User: The target is a hemerythrin domain-containing protein from Streptomyces, possibly just one domain of it, and the design is a 68-residue minibinder.

Target sequence: MRLRGHWAGEEAGLFRVMAENEEYAGYVSALVAEHRELDAFLAALDLDDPAQRTAFVRAVDELHEHIAKEEDGLFPASLTELTGDQWDLAMSAWSTVHGRPVAPAGTTDAGA

Starting binder: SFSREEASREIILILAEALRKVSLAQIPKVQALIRRAERLAEGPDPDSLTPEVEEILDELEEIEKEAQ

Modelled complex:
């Protein structure tokens, strides 16, 4: 699943490095908790149940808001907070989770 | 018979499967389709839901072309 792989890469890399800064540790912890909640909900989903179809619609809304927290909050903060060495560590961990060496420019979903 | 609710159910099942495969950038587009599919279940059953269903499926096809 692309979501689960994306979350694993974030948690091993960018989230881990940003969480070392006490100012962002709580923010990162909340994002990780949302990963767990969304993952558990999606894994247990039974769309033959009308109530669960309604809950699925709400979960997708929450996923959209979660992505906005990453794109509008944590990622911009990382551009100002991380050193080049920290950024390299985060990108290396991302690549390791996805089973890739440092990839040539042709690897697409690295676009942030 | 109860085509609104059945159409909504079937479209949501299709969209849930698509959601497993799309990129993060495409999630807002799939979200919008899911909301439209939920609204298919509202109101009395019409003689045909075909235009509404076709619009949703056409948009999903475009999203999937972008995805891979």
């Amino acid at each position: 699943m692309r979501l689960r792989g994306h979350w694993a890469g974030e948690e091993a890399g960018l989230f881990r490095v940003m969480a070392e800064n006490e100012e962002y540790a709580g923010y990162v912890s909340a994002l990780v908790a949302e990963h767990r909640e969304l993952d558990a909900f999606l894994a247990a989903l039974d769309l033959d149940d009308p109530a669960q179809r309604t809950a699925f619609v709400r979960a997708v809304d929450e996923l959209h808001e979660h992505i906005a927290k990453e794109e509008d909050g944590l990622f911009p903060a990382s551009l100002t907070e991380l050193t080049g060495d920290q950024w390299d560590l985060a990108m290396s961990a991302w690549s390791t989770v996805h089973g890739r060496p440092v990839a040539p420019a042709g690897t697409t979903d690295a676009g942030a | 018979s109860f085509s609104r609710e059945e159409a909504s159910r079937e479209i949501i099942l299709i969209l849930a499967e698509a959601l497993r495969k799309v990129s993060l950038a495409q999630i807002p587009k799939v979200q919008a389709l899911i909301r439209r599919a939920e609204r298919l279940a509202e109101g009395p059953d019409p003689d045909s839901l075909t235009p509404e269903v076709e619009e949703i499926l056409d948009e999903l096809e475009e999203i999937e072309k972008e995805a891979q």

Where is the site?

Advisor: It is a mostly helical surface, where the binder's first two helices meet a hydrophobic strip of target residues: Leu47, Phe56, Val57, Val60, Leu63 and Ile67. Asp48, Arg53, Asp61 and His64 offer polar contacts alongside. All structures and binding outcomes here come from computer prediction, with nothing measured.

User: What does Ile12Tyr do in the binder's first helix?

Advisor: It ranks worse. Ile12 rests against the target's Arg53 and Phe56, while the tyrosine variant cannot be placed reliably. The ring or its hydroxyl may suit this largely nonpolar spot poorly.

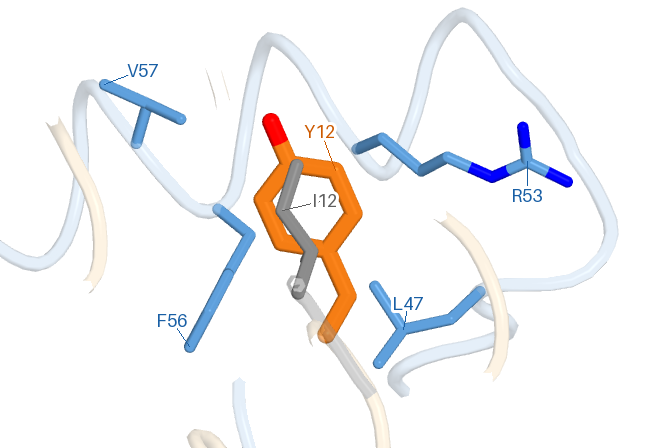
Ile12Tyr near target Leu47, Arg53, Phe56 and Val57, with the old side chain gray, the new one orange and target residues blue. In every panel, a dashed line is a polar contact in that particular model; the text counts only contacts that most of the models share.

User: What about Ala16Leu + Gln31Phe?

Advisor: Predicted affinity is far lower, and the binding arrangement becomes uncertain. Ala16 sits against the target's Phe56, where leucine may be crowded. Gln31 lies on Val60 and hydrogen-bonds to Asp61 and His64, bonds that phenylalanine cannot make. Either mutation could be responsible.

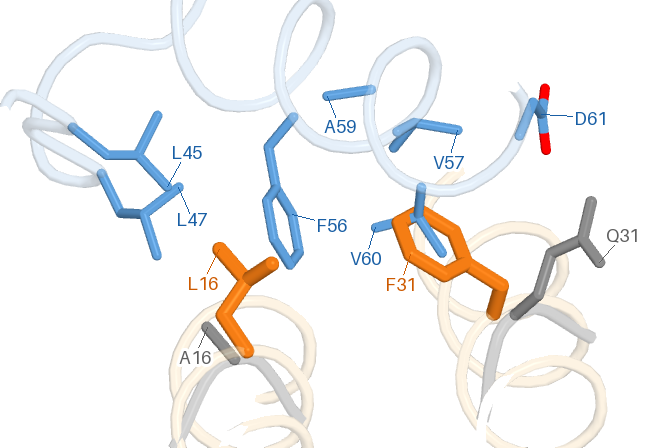
Ala16Leu + Gln31Phe laid onto the earlier pose, near target Phe56, Val60 and Asp61.

User: And Pro28Thr, in the second helix?

Advisor: The modelled interaction gets weaker. Proline's ring leans on the target's His64, and no dependable placement emerges with threonine. Proline may contribute that contact, a local backbone shape, or both.

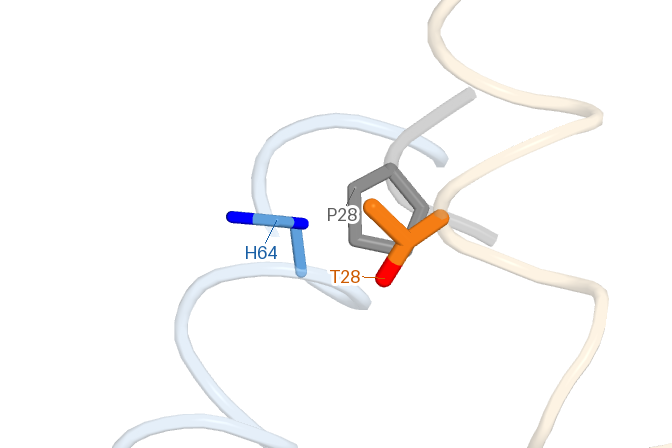
Pro28Thr beside target His64.

User: How does Leu13Ala fare?

Advisor: It ranks about the same, so the parent sequence stays. Leucine packs against the target's Leu47, which alanine only grazes, and the binder's Arg9 loses its salt bridge to Asp48. Neither contact appears essential.

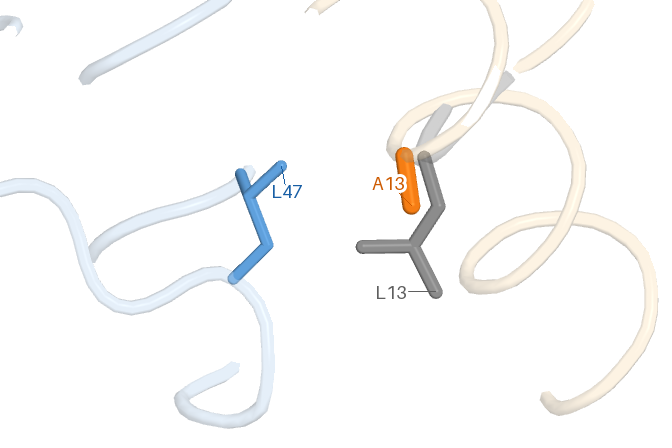
Leu13Ala beside target Leu47.

User: What happens with Arg9Asp + Glu38Ile?

Advisor: The pair is expected to hurt. Arg9 pairs with the target's Asp48 and lies along Arg53 despite their like charges, while Glu38 touches Val57. Aspartate could repel Asp48, but the variant's position is uncertain and the two effects cannot be separated.

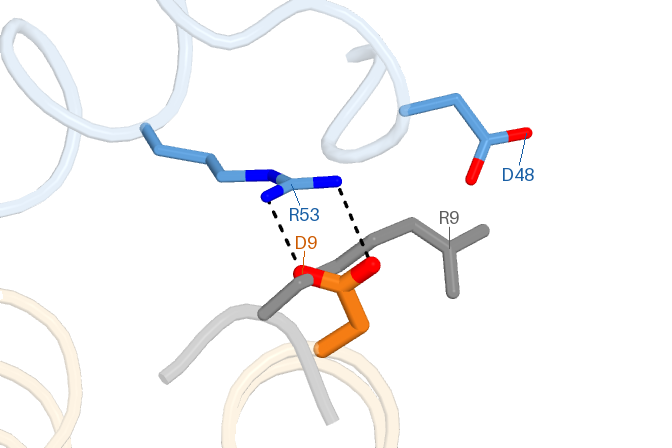
Arg9Asp near target Asp48 and Arg53.

User: And Arg9Tyr alone?

Advisor: It ranks far worse, with no trustworthy binding geometry. A rigid ring may fit poorly where flexible arginine lies between the target's Asp48 and Arg53. Losing the salt bridge is unlikely to explain everything, since Leu13Ala loses it harmlessly.

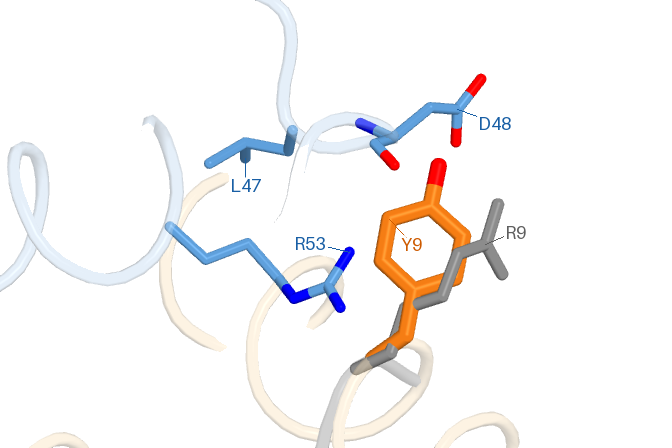
Arg9Tyr laid onto the earlier pose, near target Leu47, Asp48 and Arg53.

User: What does Ala16Asp do?

Advisor: The modelled interaction gets much weaker, and the binder has no clear placement. Aspartate brings extra bulk and a charge to where alanine meets the target's Phe56. Together with the leucine variant, this suggests a tight, nonpolar space.

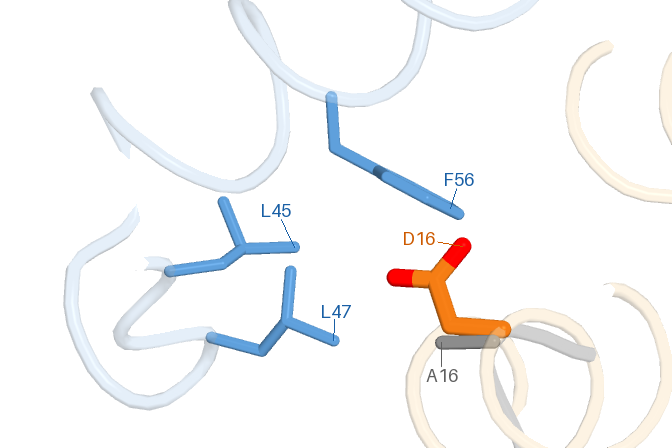
Ala16Asp laid onto the earlier pose, near target Leu45, Leu47 and Phe56.

User: How about Arg9Ser + Gln68Glu?

Advisor: Predicted affinity is lower, and the pose is unreliable. Serine has neither arginine's charge for the target's Asp48 nor its length for lying along Arg53. The binder's terminal Gln68 makes no lasting target contact, so position 9 is the likelier cause, though this round does not isolate it.

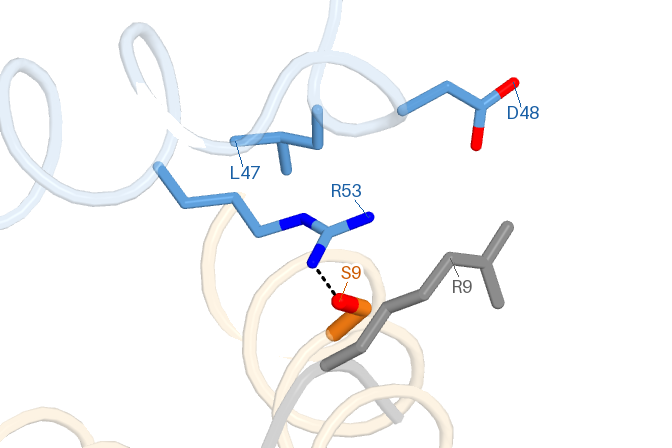
Arg9Ser near target Leu47, Asp48 and Arg53.

User: What comes of Ile34Val, in the second helix?

Advisor: It ranks better and joins the parent sequence. Isoleucine contacts the target's Phe56, Val57 and Val60, and valine keeps Phe56 and Val57 in this round. No added contact explains the gain, but a smaller hydrophobic side chain may let the helix settle more comfortably.

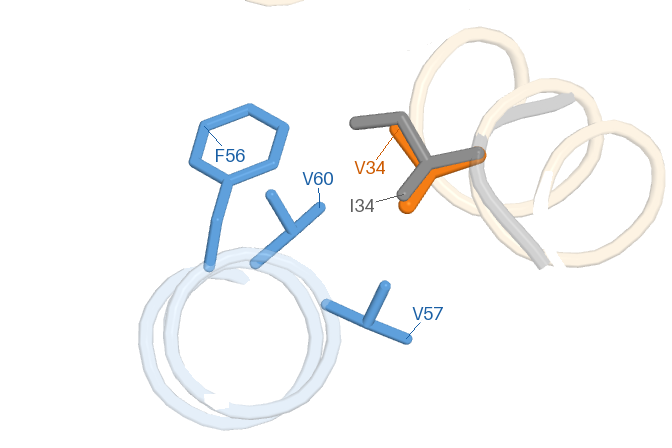
Ile34Val against target Phe56, Val57 and Val60.

User: And Arg20Lys, in the first helix?

Advisor: This mutation is expected to help and is carried forward. Arginine only brushes the target's Arg2 and Leu42, and lysine brushes just Arg2. Such faint contacts do not explain the improvement.

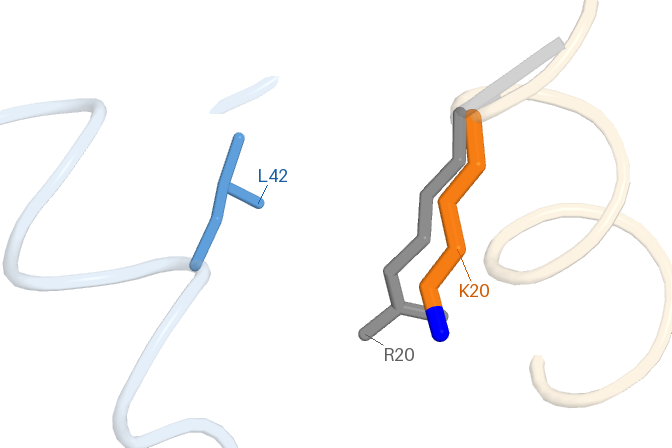
Arg20Lys near target Leu42.

User: What about Gln31Gly + Arg35Tyr?

Advisor: The pair ranks far worse and leaves the binder's position in doubt. It removes Gln31's hydrogen bonds to the target's Asp61 and His64, along with Arg35's salt bridge to Asp61. Glycine can also loosen a helix. Both variants lacking Gln31 fare badly, though each carries a second mutation.

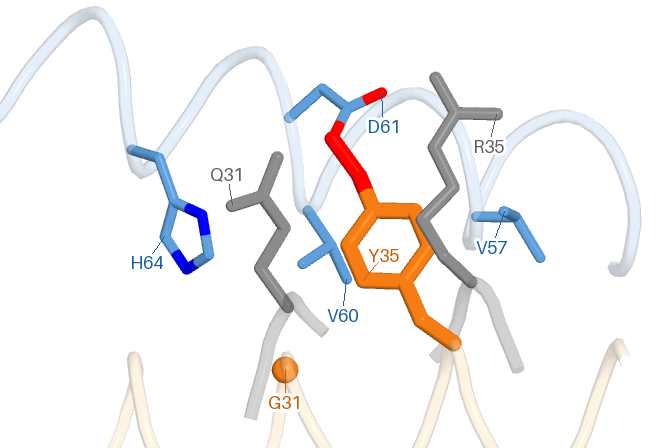
Gln31Gly + Arg35Tyr near target Val57, Val60, Asp61 and His64.

User: How does Ile12Phe turn out?

Advisor: Predicted affinity is higher, and Phe12 enters the parent sequence. Isoleucine by now contacts the target's Leu47, Arg53 and Phe56. Phenylalanine keeps these and reaches Val57, apparently filling the hydrophobic patch better. That points to the hydroxyl as tyrosine's problem, although tyrosine is compared on an earlier parent sequence.

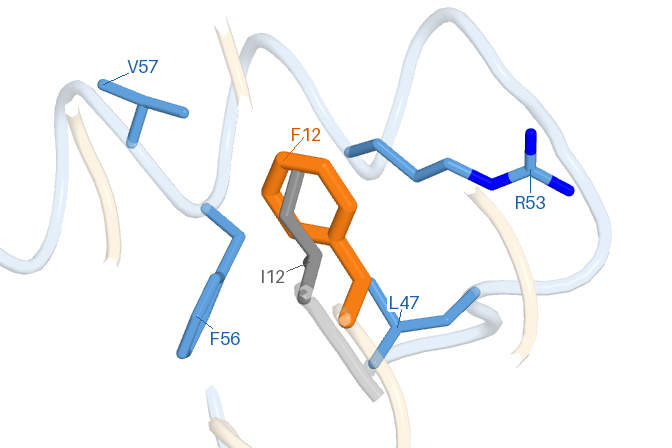
Ile12Phe among target Leu47, Arg53, Phe56 and Val57.

User: What do Leu13Lys + Leu24Tyr do?

Advisor: The modelled interaction gets stronger, and both are kept. Lys13 still lies against the target's Leu47 and forms a salt bridge to Asp48, as Arg9 loses its own. Leu24 touches His6 and Ile67, whereas Tyr24 also reaches Leu3, Trp7 and Glu70, hydrogen-bonding to the last two. Each new side chain offers a nonpolar body and a polar tip, which seems to suit these mixed surfaces, but neither can take sole credit.

Elsewhere, the binder's Glu38 pairs with the target's Arg58, Arg35 comes near that same positive charge, and Ile27 loses contact with His64.

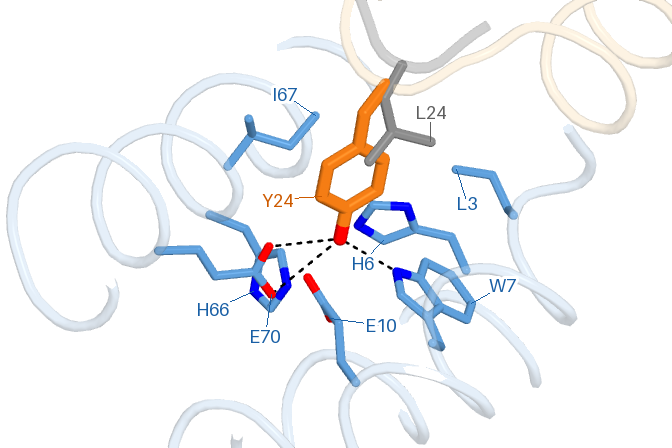
Leu24Tyr near target Leu3, His6, Trp7, Ile67 and Glu70.

User: And Glu5Asp, in the first helix?

Advisor: Predicted affinity is essentially unchanged, and the parent sequence keeps Glu5. Glutamate forms a salt bridge with the target's Arg53, while the shorter aspartate has no consistent partner. The bridge looks dispensable, though the binder also sits differently, which blurs the comparison.

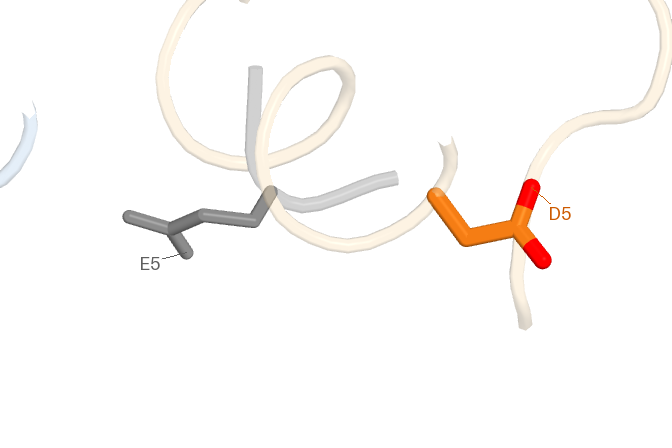
Glu5Asp with the old binder laid onto the new pose and no target residue close enough to draw.

User: What happens with Ala16Arg + Tyr24Pro?

Advisor: They are expected to hurt greatly. Arg16 trades alanine's contact with the target's Phe56 for hydrogen bonds to the backbone of Ala43 and Leu45. Pro24 touches only Leu3 and His6, giving up tyrosine's hydrogen bonds and its contact with Ile67. The binder's Leu19 also comes away from Leu63. Crowding at 16 and lost reach at 24 could both contribute.

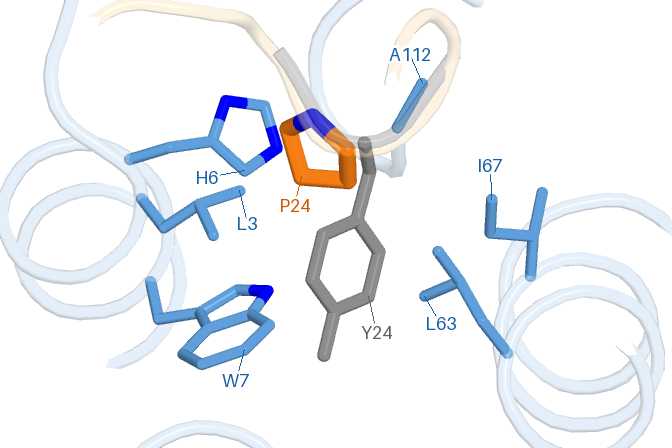
Tyr24Pro with the old binder laid onto the new pose, near target Leu3, His6, Trp7 and Ile67.

User: How does Glu38Ala fare?

Advisor: It ranks about level with the parent sequence and is not kept. Alanine still touches the target's Val57 but cannot pair with Arg58. Meanwhile the binder's Arg9 regains its bridge to Asp48, and Arg35 is no longer close to Arg58, so the charge effects may cancel.

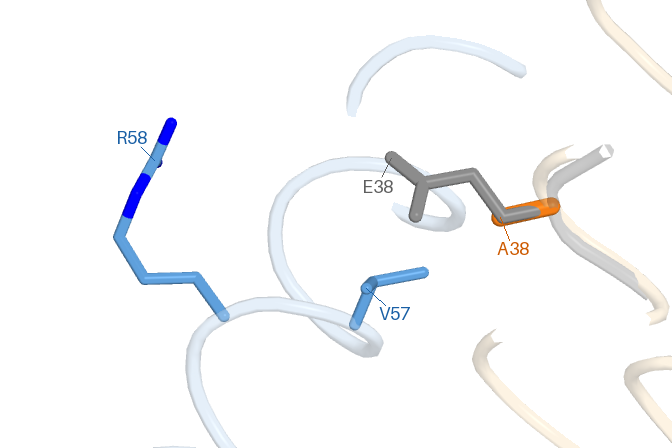
Glu38Ala near target Val57 and Arg58.

User: And Gln26Glu, in the second helix?

Advisor: The modelled interaction hardly changes, so Gln26 stays. Neither side chain holds a contact with the target. The binder's Arg35 again moves clear of the target's Arg58, without evident benefit.

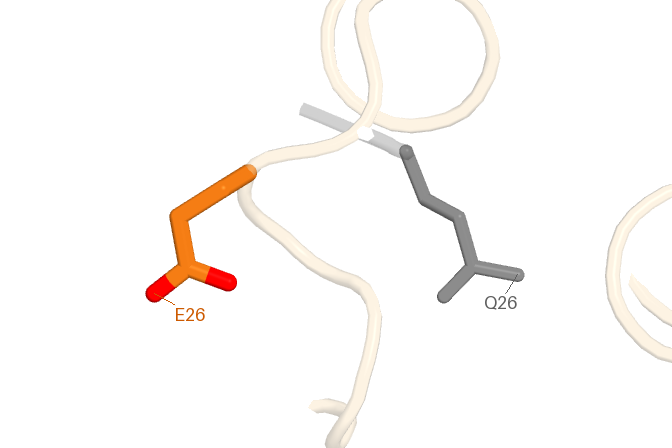
Gln26Glu with the old binder laid onto the new pose and no target residue near enough to show.

User: Which design is best overall?

Advisor: The one carrying Ile12Phe + Leu13Lys + Arg20Lys + Leu24Tyr + Ile34Val. It ranks far better than the start, and its interface is predicted with confidence.

Final binder: SFSREEASREIFKILAEALKKVSYAQIPKVQALVRRAERLAEGPDPDSLTPEVEEILDELEEIEKEAQ

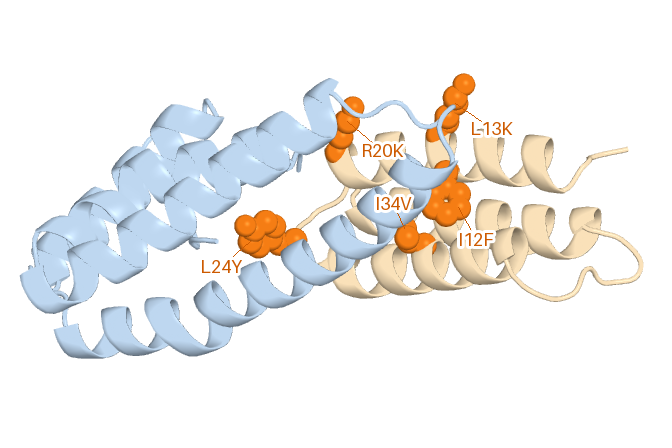
The whole final complex, with the target pale blue, the binder pale orange and side chains that differ from the start as orange spheres.

User: So what does this target want from a binder?

Advisor: The predictions favor closely fitted nonpolar side chains around the target's Phe56: phenylalanine at binder position 12, alanine at 16 and valine at 34, which also touches Val60 in the final complex. Leu19 and Ile27, never varied, continue this surface toward the target's Leu63, and Pro28 rests on His64.

Around that core, they favor side chains that combine packing with polar contacts. The binder's Gln31 bonds to the target's Asp61 and His64, with Arg35 also pairing with Asp61. Tyr24 reaches Trp7 and Glu70, and Lys13 spans Leu47 and Asp48, although those two are supported only as a pair. Arginine is preferred at 9, and lysine at 20 for unclear reasons. The salt bridges from Glu5 and Glu38 seem optional, and position 26 tolerates a charge.

The predictions argue against tyrosine at 12, bulk or charge at 16, threonine at 28 and replacing Arg9, especially with tyrosine. On evidence from paired mutations only, they also discourage proline at 24 and giving up the polar contacts at 31 and 35.